Pyrroloquinoline quinone biosynthesis protein PqqD, from an alphaproteobacterium, was the target, and the binder was a nanobody of 112 residues. Structures and binding changes alike were computed by a structure prediction model and never tested in the lab, so whether any of these designs truly binds is unknown. Residues are numbered sequentially along each chain.

Target sequence: MIRQSKFVFVVANQDIVFEEFDGEYVILNLASGEYHAVDGSAALIWKLLMDGVCPKSILDTFEAHPNLRVNQIEAFVANLVSKGLIKASDGLDDKVLPNDGKAELLALTTAPKTDMFDDLADLILADPIHDVEEEAGWPVRKPE
Starting binder sequence: EVQLVESGGGLVQAGGSLRLSCVASGITVEDYWLAWYRQPPGNERDWVATIFDDSPNYADSVKGRFTVSRDNAKNTLYLQMNSLEPEDTATYYCWDMQDDIWGQGTLVTVSS

The predicted pose of the binder on its target:
Amino acid sequence: MIRQSKFVFVVANQDIVFEEFDGEYVILNLASGEYHAVDGSAALIWKLLMDGVCPKSILDTFEAHPNLRVNQIEAFVANLVSKGLIKASDGLDDKVLPNDGKAELLALTTAPKTDMFDDLADLILADPIHDVEEEAGWPVRKPE
Amino acid sequence: EVQLVESGGGLVQAGGSLRLSCVASGITVEDYWLAWYRQPPGNERDWVATIFDDSPNYADSVKGRFTVSRDNAKNTLYLQMNSLEPEDTATYYCWDMQDDIWGQGTLVTVSS
């Protein structure tokens, strides 16, 4: 009997939203105004986690993985938790890792990571109504 | 509130054995994604082992020498360390990966 993990990962709270663009994800934290770009290996793992796939089944794919080690995946997931993007939830049934998802995981060659950006933070946090009234278009981004 | 308390560290001769304990509260070790990490003096924390359900995974450097287990009745995670080498000298930490909570660590010193 496969003993299912008693949790899946879900977005941490209502302030965390994400969208998929051309196989990649942007994860926006509405409370901080920060967003995170996930692509490649990170995008695949993010998709599987947000689909409610059993986290253990994802990790088990990396136990004897040709290119990556399980701790690199664990570090990525831990980073998502520490950044307040995801949390464990025990109120949902987990899903079996689909065969095509497993094949995609086995094909990965680079460690997953996120890139954090805050160039939209001024729009989201400071004065959204003021910014909208002052500009005919969208707020100007600035790097930080 | 989640708390993890490691114990069992100490001084041991090379080739010896030591068992570390991580007593948990606020979580149930049976159901949690838990790990052992170690921090050698002057270095970053390195992964040692992870357990999720009953399926442990080990770093190559410790595979075959270290065993992770748990006692659900005592809510305790164990790390059995055999055939210890001086390179195993480190502070060992228990980590709850789901909540990102670390224990305080327990020092293991392996003398040659």
């Amino acid at each position: 009997m496969i003993r299912q993990s008693k949790f899946v990962f879900v977005v941490a709270n209502q302030d965390i939203v994400f969208e998929e663009f051309d196989g990649e994800y942007v994860i926006l934290n509405l409370a901080s105004g920060e967003y995170h770009a996930v692509d490649g290996s990170a995008a695949l793992i993010w998709k599987l986690l947000m689909d409610g796939v059993c986290p253990k089944s994802i990790l088990d794919t990396f136990e004897a993985h040709p290119n990556l080690r399980v701790n690199q995946i664990e570090a990525f997931v831990a980073n998502l938790v520490s950044k307040g993007l995801i949390k464990a939830s025990d109120g949902l049934d987990d899903k079996v890792l689909p065969n095509d998802g497993k094949a995609e995981l086995l094909a990965l060659t680079t460690a997953p990571k996120t890139d954090m950006f805050d160039d939209l933070a001024d729009l989201i946090l400071a004065d959204p109504i003021h910014d909208v009234e002052e500009e005919a278009g969208w707020p100007v981004r600035k790097p930080e | 509130e989640v708390q993890l308390v490691e114990s069992g560290g100490g001084l041991v001769q090379a080739g010896g054995s030591l068992r570390l304990s991580c007593v948990a509260s606020g979580i149930t070790v049976e159901d949690y994604w838990l790990a052992w990490y170690r921090q050698p003096p002057g270095n970053e924390r390195d992964w040692v082992a992870t357990i999720f359900d009953d399926s442990p995974n080990y770093a190559d450097s410790v595979k075959g020498r270290f065993t992770v287990s748990r006692d659900n009745a005592k809510n305790t995670l164990y790390l059995q360390m055999n055939s210890l080498e001086p390179e195993d000298t480190a502070t060992y930490y228990c980590w709850d990966m789901q909540d990102d909570i670390w224990g305080q660590g327990t020092l293991v010193t392996v003398s040659s």

In its modelled pose, the starting design sat over a mostly hydrophobic patch formed by the target's N-terminal segment and two of its helices. Binder W33, in CDR1, packed on target F7, F9, L59, E74 and V77. In CDR2, binder F52 lay against target F7, K56 and L59, D53 met R3 and K56, and T50 touched E74. From CDR3, W95 and M97 both rested on target A78, while Q98 reached F7. Binder W47, a framework residue, packed on target N71.

**Variant 1: T28D, F52W, D100N**

The T28D, F52W, D100N variant's affinity for the target was predicted to be higher than that of the starting design. Binder F52 had packed on target F7, K56 and L59; W52 kept all three and added P55. In CDR3, D100 had only grazed target V81, whereas N100 packed against it. Position 28 made no steady contact before or after. The larger aromatic surface at 52 may have contributed, but the three mutations were not separated. All three were carried into the working design.

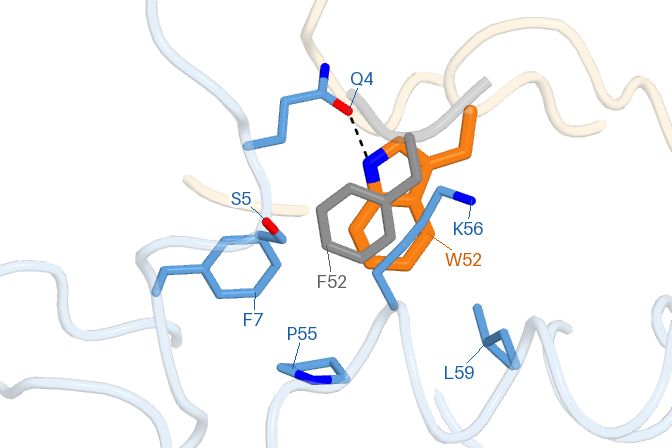
Close-up of F52W, with the old side chain in gray, the new one in orange and target residues, including F7, P55, K56 and L59, in blue. Only one of the repeated predictions is pictured each time, with dashes for its possible hydrogen bonds; the text follows the consensus of the predictions, so the two can differ.

**Variant 2: W52Y, P56I**

With W52Y and P56I, binding came out stronger than for the working design, again as a prediction. Binder Y52 held the four target residues that W52 had packed on, F7, P55, K56 and L59, and also reached S5. Position 56 touched nothing steadily, either as proline or as isoleucine. Binder W33, itself unchanged, gained packing on target P55. Tyrosine pairs an aromatic ring with a polar hydroxyl, which may suit a site where hydrophobic and polar residues mix. Both mutations were kept.

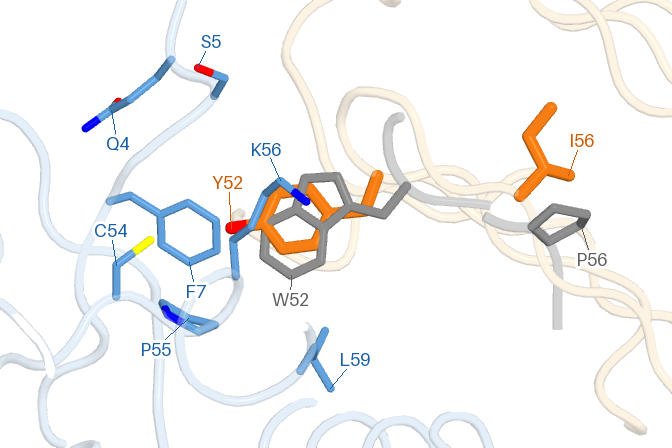
Close-up of W52Y and P56I, with target residues S5, F7, P55, K56 and L59 among those drawn.

**Variant 3: E30L, S55L, Q98T**

The E30L, S55L, Q98T variant was modelled next and predicted to be beneficial. In CDR2, S55 had made only light contact with target K56 and E63; L55 packed on both and on L59. Binder T98 still packed on target F7 but lost the backbone-to-backbone hydrogen bond that Q98 had made with A88, and L30 just brushed I2. The pose shifted, giving W33 and T50 hydrogen bonds to target E74 and bringing W47 onto W138, while W33 left F7 and P55. The added hydrophobic surface at 55 is a plausible contributor, though not an isolated one. All three mutations joined the working design.

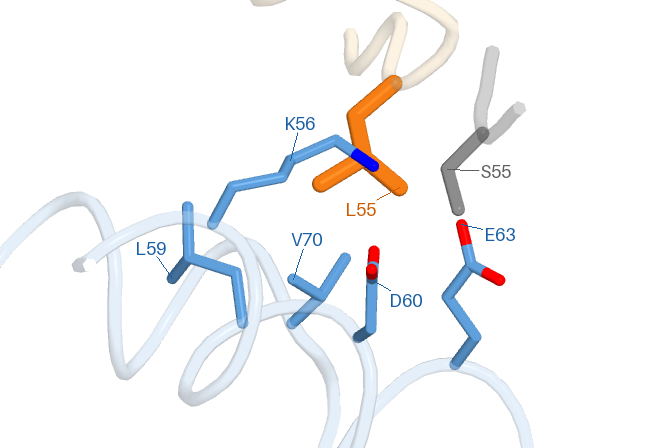
Close-up of S55L, with target residues K56, L59, D60, E63 and V70.

**Variant 4: D31N, T50L**

After D31N and T50L, the predicted affinity for the target was much lower. In the working design, T50 hydrogen-bonded to target E74 and packed on E74 and W138, while D31 only skimmed R3 and S5. The model gave the variant no pose reliable enough to read new contacts from. Leucine cannot form the hydrogen bond that threonine made, which may be part of the reason. Neither mutation was kept.

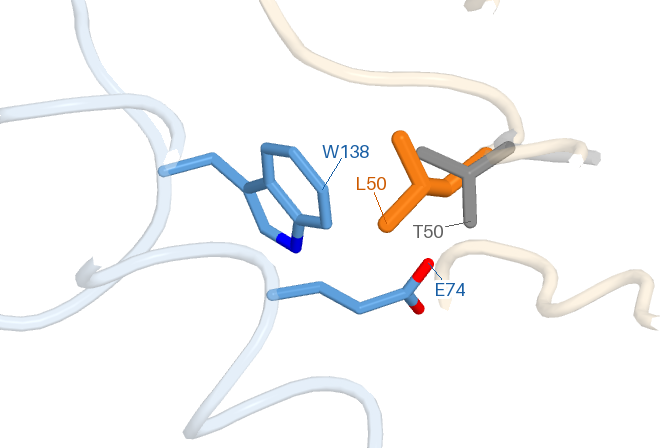
Close-up of T50L, laid onto the earlier design's pose, with target residues E74 and W138.

**Variant 5: L30E, M97I**

The L30E, M97I variant's affinity for the target was predicted to be higher than that of the working design. Position 30 returned to its original glutamate, giving up a faint touch on target I2 for no steady contact. At 97, isoleucine packed on target A78 and W138, just as methionine had. Elsewhere, binder W33 gained packing on A78, N57 lost its packing on N71, and binder D54 no longer sat close to the like-charged E63. Easing that repulsion may have helped, but the contacts at the mutated positions do not explain the gain. Both mutations were carried forward.

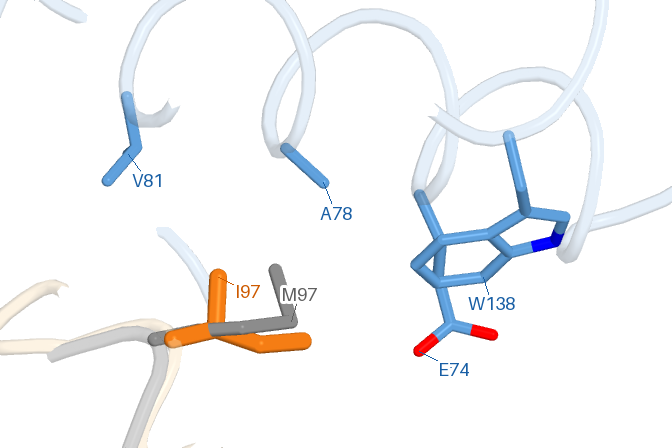
Close-up of M97I, with target residues E74, A78, V81 and W138.

**Variant 6: D28E, T98N, N100L**

With D28E, T98N and N100L, predicted binding came out far weaker than for the working design. Yet L100 packed on target A78, V81 and S82, where N100 had packed on V81 alone, and N98 still met F7 as T98 had. Binder D28 had barely reached target R3, and E28 held nothing steadily. The pose moved: D31 formed a salt bridge with target K6, but D53 lost its own with K56, and W33 left A78 for F7. Extra contact at 100 evidently did not make up for the rest, perhaps because the shift disturbed established pairings. The working design stayed as it was.

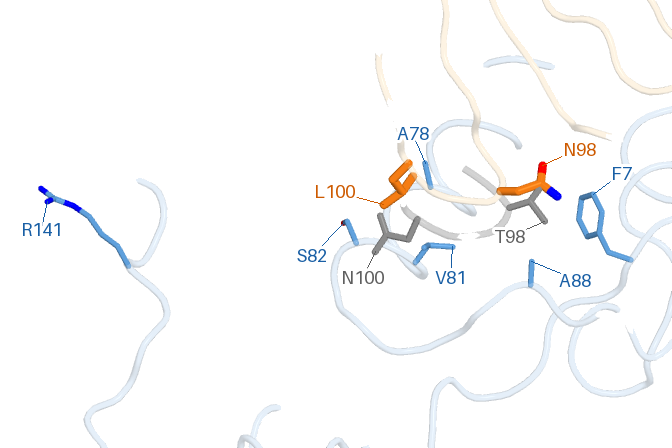
Close-up of N100L and T98N, with target residues including F7, A78, V81 and S82.

**Variant 7: Y52W, L55Q, T98Q**

The Y52W, L55Q, T98Q variant was modelled and predicted to be strongly detrimental. Binder W52 packed on the same target residues as Y52, namely F7, P55, K56 and L59, but without the hydrogen bond from the tyrosine side chain to the backbone of K56. Q55 kept E63, now with a hydrogen bond, and gave up L59 and V70. Position 98 stayed on F7. The pose shifted as well, and W33 lost its hydrogen bond to E74. Replacing a hydrophobic side chain with a polar one at 55 may have cost binding, though the blame cannot be divided. None of the three was kept.

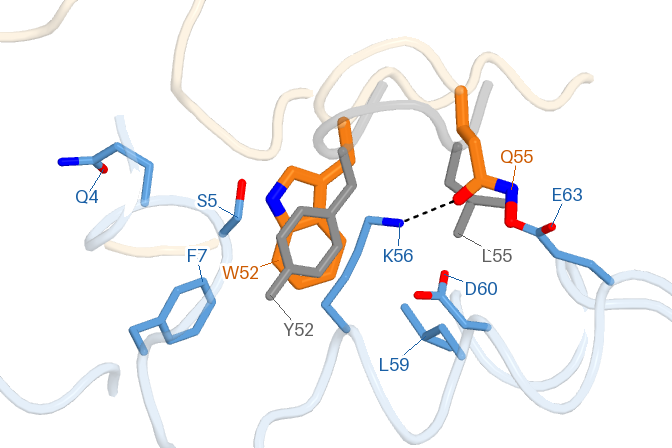
Close-up of Y52W and L55Q, with target residues including F7, K56, L59 and E63.

**Variant 8: D28N, D31T, N100E**

After D28N, D31T and N100E, the affinity for the target was predicted to be lower. Binder E100 packed on target V81, as N100 had. T31 packed on S5, where D31 had lightly touched S5 and F7, and N28 exchanged a faint contact with R3 for one with I2. Away from the mutations, W33 lost A78, L55 lost V70 and W95 lost S82. A charged glutamate against a valine is a poor chemical match and may have played a part. The working design was unchanged.

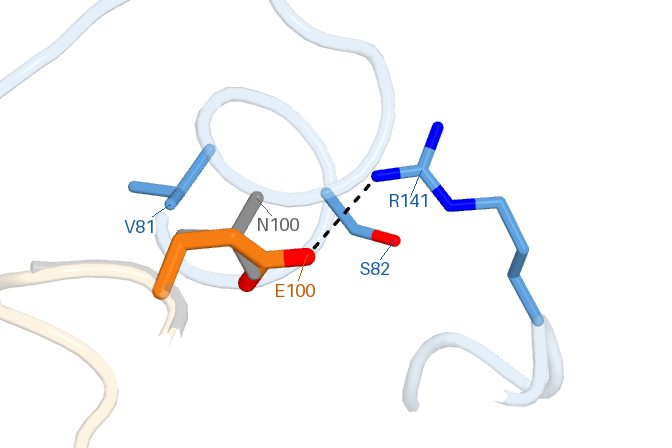
Close-up of N100E, with target residues V81, S82 and R141.

**Variant 9: E30T, D31Y, L55T**

The E30T, D31Y, L55T variant's affinity for the target was predicted to be lower than that of the working design. Binder L55 had packed on target L59, E63 and V70; T55 instead hydrogen-bonded to K56 and E63. Y31 packed on Q4 and S5, more than D31 had managed, and position 30 stayed free of steady contact. Binder D99 gained a salt bridge with R3, while D53 lost the one with K56. The new polar contacts may not have repaid the hydrophobic packing lost at 55. These mutations were dropped.

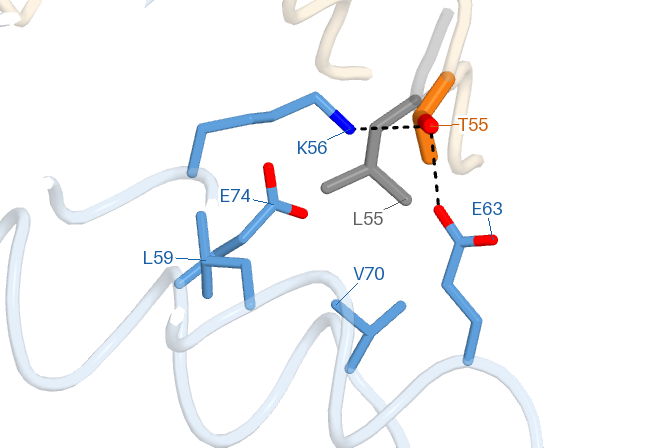
Close-up of L55T, with target residues K56, L59, E63, V70 and E74.

**Variant 10: Y32P, Y52T**

With Y32P and Y52T, binding was predicted to come out weaker than for the working design. Binder T52 abandoned target F7, P55 and K56, keeping L59 and taking up packing and a hydrogen bond with E74. Binder W33 moved the other way, losing E74 and A78 and picking up F7 and P55. Position 32 had no steady contact in either form. Loss of the aromatic ring at 52 is a likely contributor, although a proline in CDR1 could also have reshaped the loop. Neither mutation was adopted.

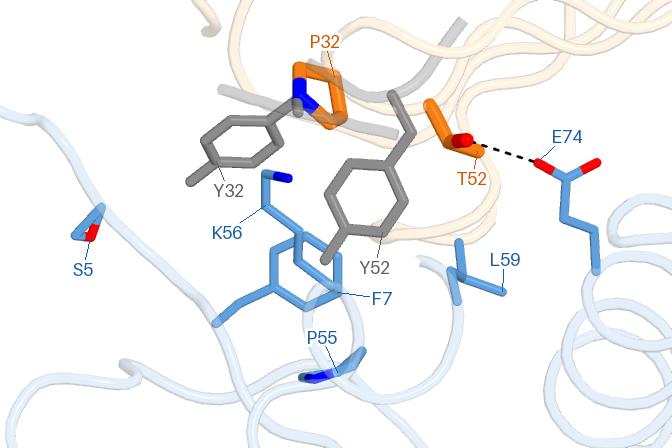
Close-up of Y52T and Y32P, with target residues including F7, P55, K56, L59 and E74.

**Variant 11: W33M, T50F**

The W33M, T50F variant was modelled and predicted to be strongly detrimental. Binder W33 had packed on target F9, L59, E74, V77 and A78 and hydrogen-bonded to E74; M33 scarcely touched L59. F50 packed on E74 and A75 but lost the hydrogen bond to E74 and the packing on W138. Methionine has neither the broad ring system nor the polar ring nitrogen of tryptophan, which may explain much of the drop, with an unknown share due to T50F. The working design was retained.

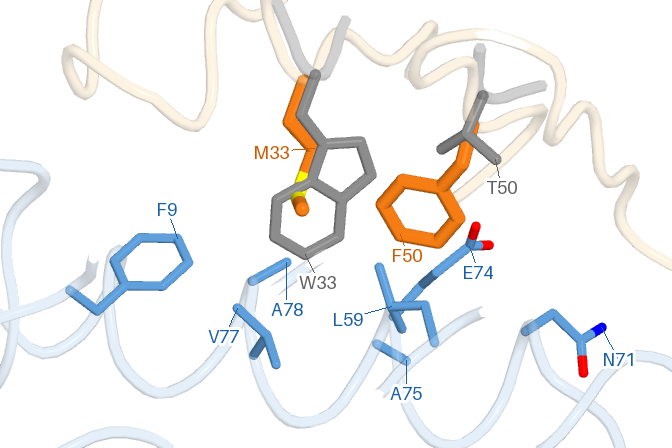
Close-up of W33M and T50F, with target residues including F9, L59, E74, V77 and A78.

**Variant 12: T50L, N57D**

After T50L and N57D, the predicted affinity for the target was much lower. Binder L50 still packed on target E74 but no longer hydrogen-bonded to it or reached W138. Where N57 had hydrogen-bonded to E74, D57 formed a salt bridge with R69. The pose shifted, W47 took up a hydrogen bond to E74, and W33 lost A78. Losing two polar links to E74 may have outweighed the new ones. T50L had also been present in the D31N, T50L variant, which fell just as steeply, but neither test isolated it. Neither mutation was kept.

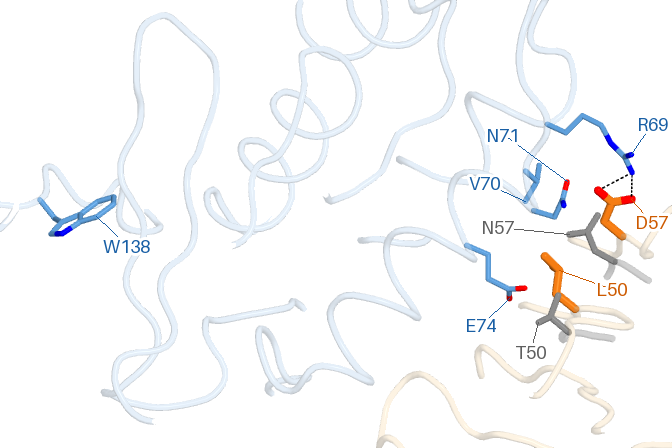
Close-up of T50L and N57D, with target residues R69, V70, N71, E74 and W138.

**Variant 13: W33F, I97H**

The W33F, I97H variant's affinity for the target was predicted to be far lower than that of the working design. No trustworthy pose emerged, so only the old contacts can be discussed: W33 on target F9, L59, E74, V77 and A78, and I97 on A78 and W138. Phenylalanine is aromatic but smaller than tryptophan and unable to hydrogen-bond to E74 through its side chain, a possible reason for the loss. The polar histidine at 97 may equally have been at fault. Both were rejected.

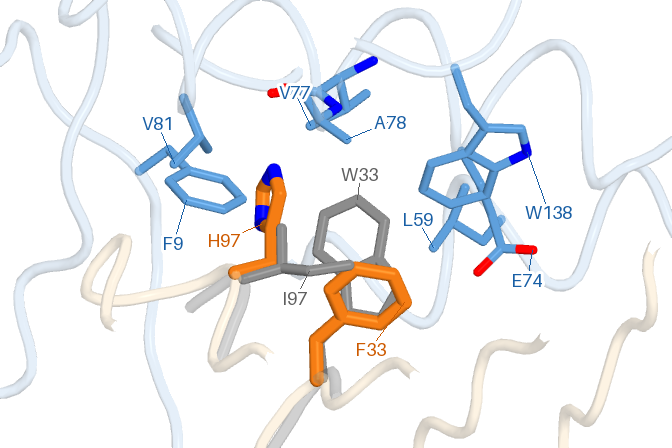
Close-up of W33F and I97H, laid onto the earlier design's pose, with target residues including F9, L59, E74, A78 and W138.

**Variant 14: L55V, T98N, N100Y**

With L55V, T98N and N100Y, binding was predicted to come out far weaker than for the working design. Here too the modelled pose was too uncertain to interpret. The side chains replaced were L55, which packed on target L59, E63 and V70; T98, which packed on F7; and N100, which packed on V81. Valine is shorter than leucine and may have filled the site at 55 less well, but any of the three could have caused the fall. The working design stood.

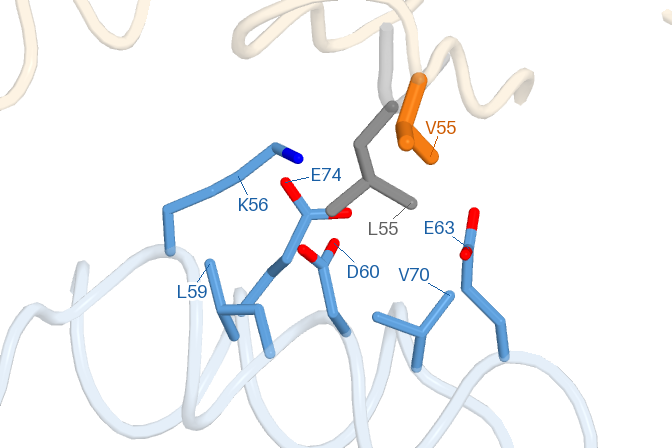
Close-up of L55V, laid onto the earlier design's pose, with target residues including L59, E63 and V70.

**Variant 15: D28G, Y52V**

The D28G, Y52V variant was modelled and predicted to be strongly detrimental. Binder V52 retained only light contact with target L59 and E74, having lost F7, P55 and K56. W33 shifted onto F7 and gave up E74 and A78, much as it had with Y52T. G28 lost the faint touch on R3. Valine is too small to replace the tyrosine ring, which probably accounts for part of the drop. Neither mutation was retained.

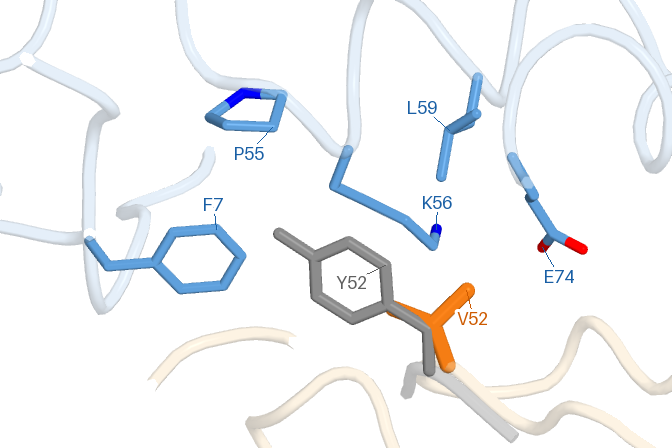
Close-up of Y52V, with target residues F7, P55, K56, L59 and E74.

**Variant 16: Y52F, D53G**

After Y52F and D53G, the affinity for the target was predicted to be about the same. Binder F52 kept its packing on target F7, K56 and L59 but lost P55 and the hydrogen bond to the K56 backbone. G53 gave up the salt bridge with K56. New framework contacts appeared near the target's C-terminal end: Y37 on P139, E44 on K142, and a backbone hydrogen bond between R45 and R141. These may have offset the losses. With no clear gain, the working design was left unchanged.

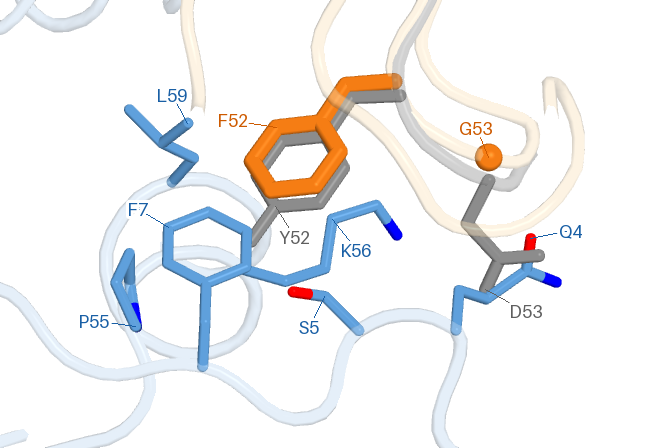
Close-up of Y52F and D53G, with target residues including F7, P55, K56 and L59.

**The final design and what the target wants**

The best design overall was the one reached with L30E and M97I, predicted to bind far more strongly than the start. It differed from the starting design by T28D, F52Y, L55 in place of S55, P56I, M97I, Q98T and D100N.

Final binder sequence: EVQLVESGGGLVQAGGSLRLSCVASGIDVEDYWLAWYRQPPGNERDWVATIYDDLINYADSVKGRFTVSRDNAKNTLYLQMNSLEPEDTATYYCWDITDNIWGQGTLVTVSS

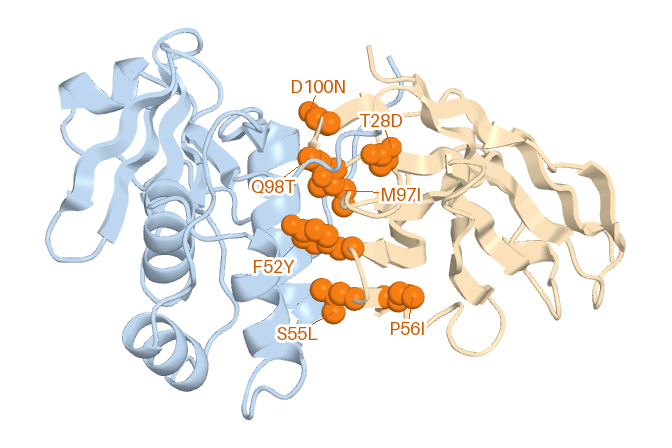
The whole final complex, with the target in pale blue, the binder in pale orange and the side chains that differ from the start as orange spheres.

For this target, the predictions favor a binder centered on W33, set among target F9, L59, V77 and A78 and hydrogen-bonded to E74. Methionine and phenylalanine there both accompanied large losses, though each came with a second mutation. Position 50 appears to want a small side chain able to hydrogen-bond to E74; leucine, tried twice, and phenylalanine always came with steep drops.

Position 52 favors an aromatic ring against target F7, K56 and L59. Tyrosine served best, phenylalanine was tolerated alongside D53G, and threonine and valine went with losses. Tryptophan appeared in both a better and a far worse variant, so it cannot be judged alone. Position 55 favors leucine, which reaches L59 and V70; glutamine, threonine and valine all featured in weaker variants. D53 can pair with K56, but that salt bridge may be dispensable.

In CDR3, a hydrophobic side chain at 97 suits target A78 and W138, and asparagine at 100 suits V81 better than the alternatives tried, even leucine with its wider contact. Threonine at 98 is the safest choice on present evidence. The broader caution is that added contacts did not guarantee stronger predicted binding, especially when the pose shifted and W33 lost its place. Because every variant combined mutations, these preferences are best confirmed one substitution at a time.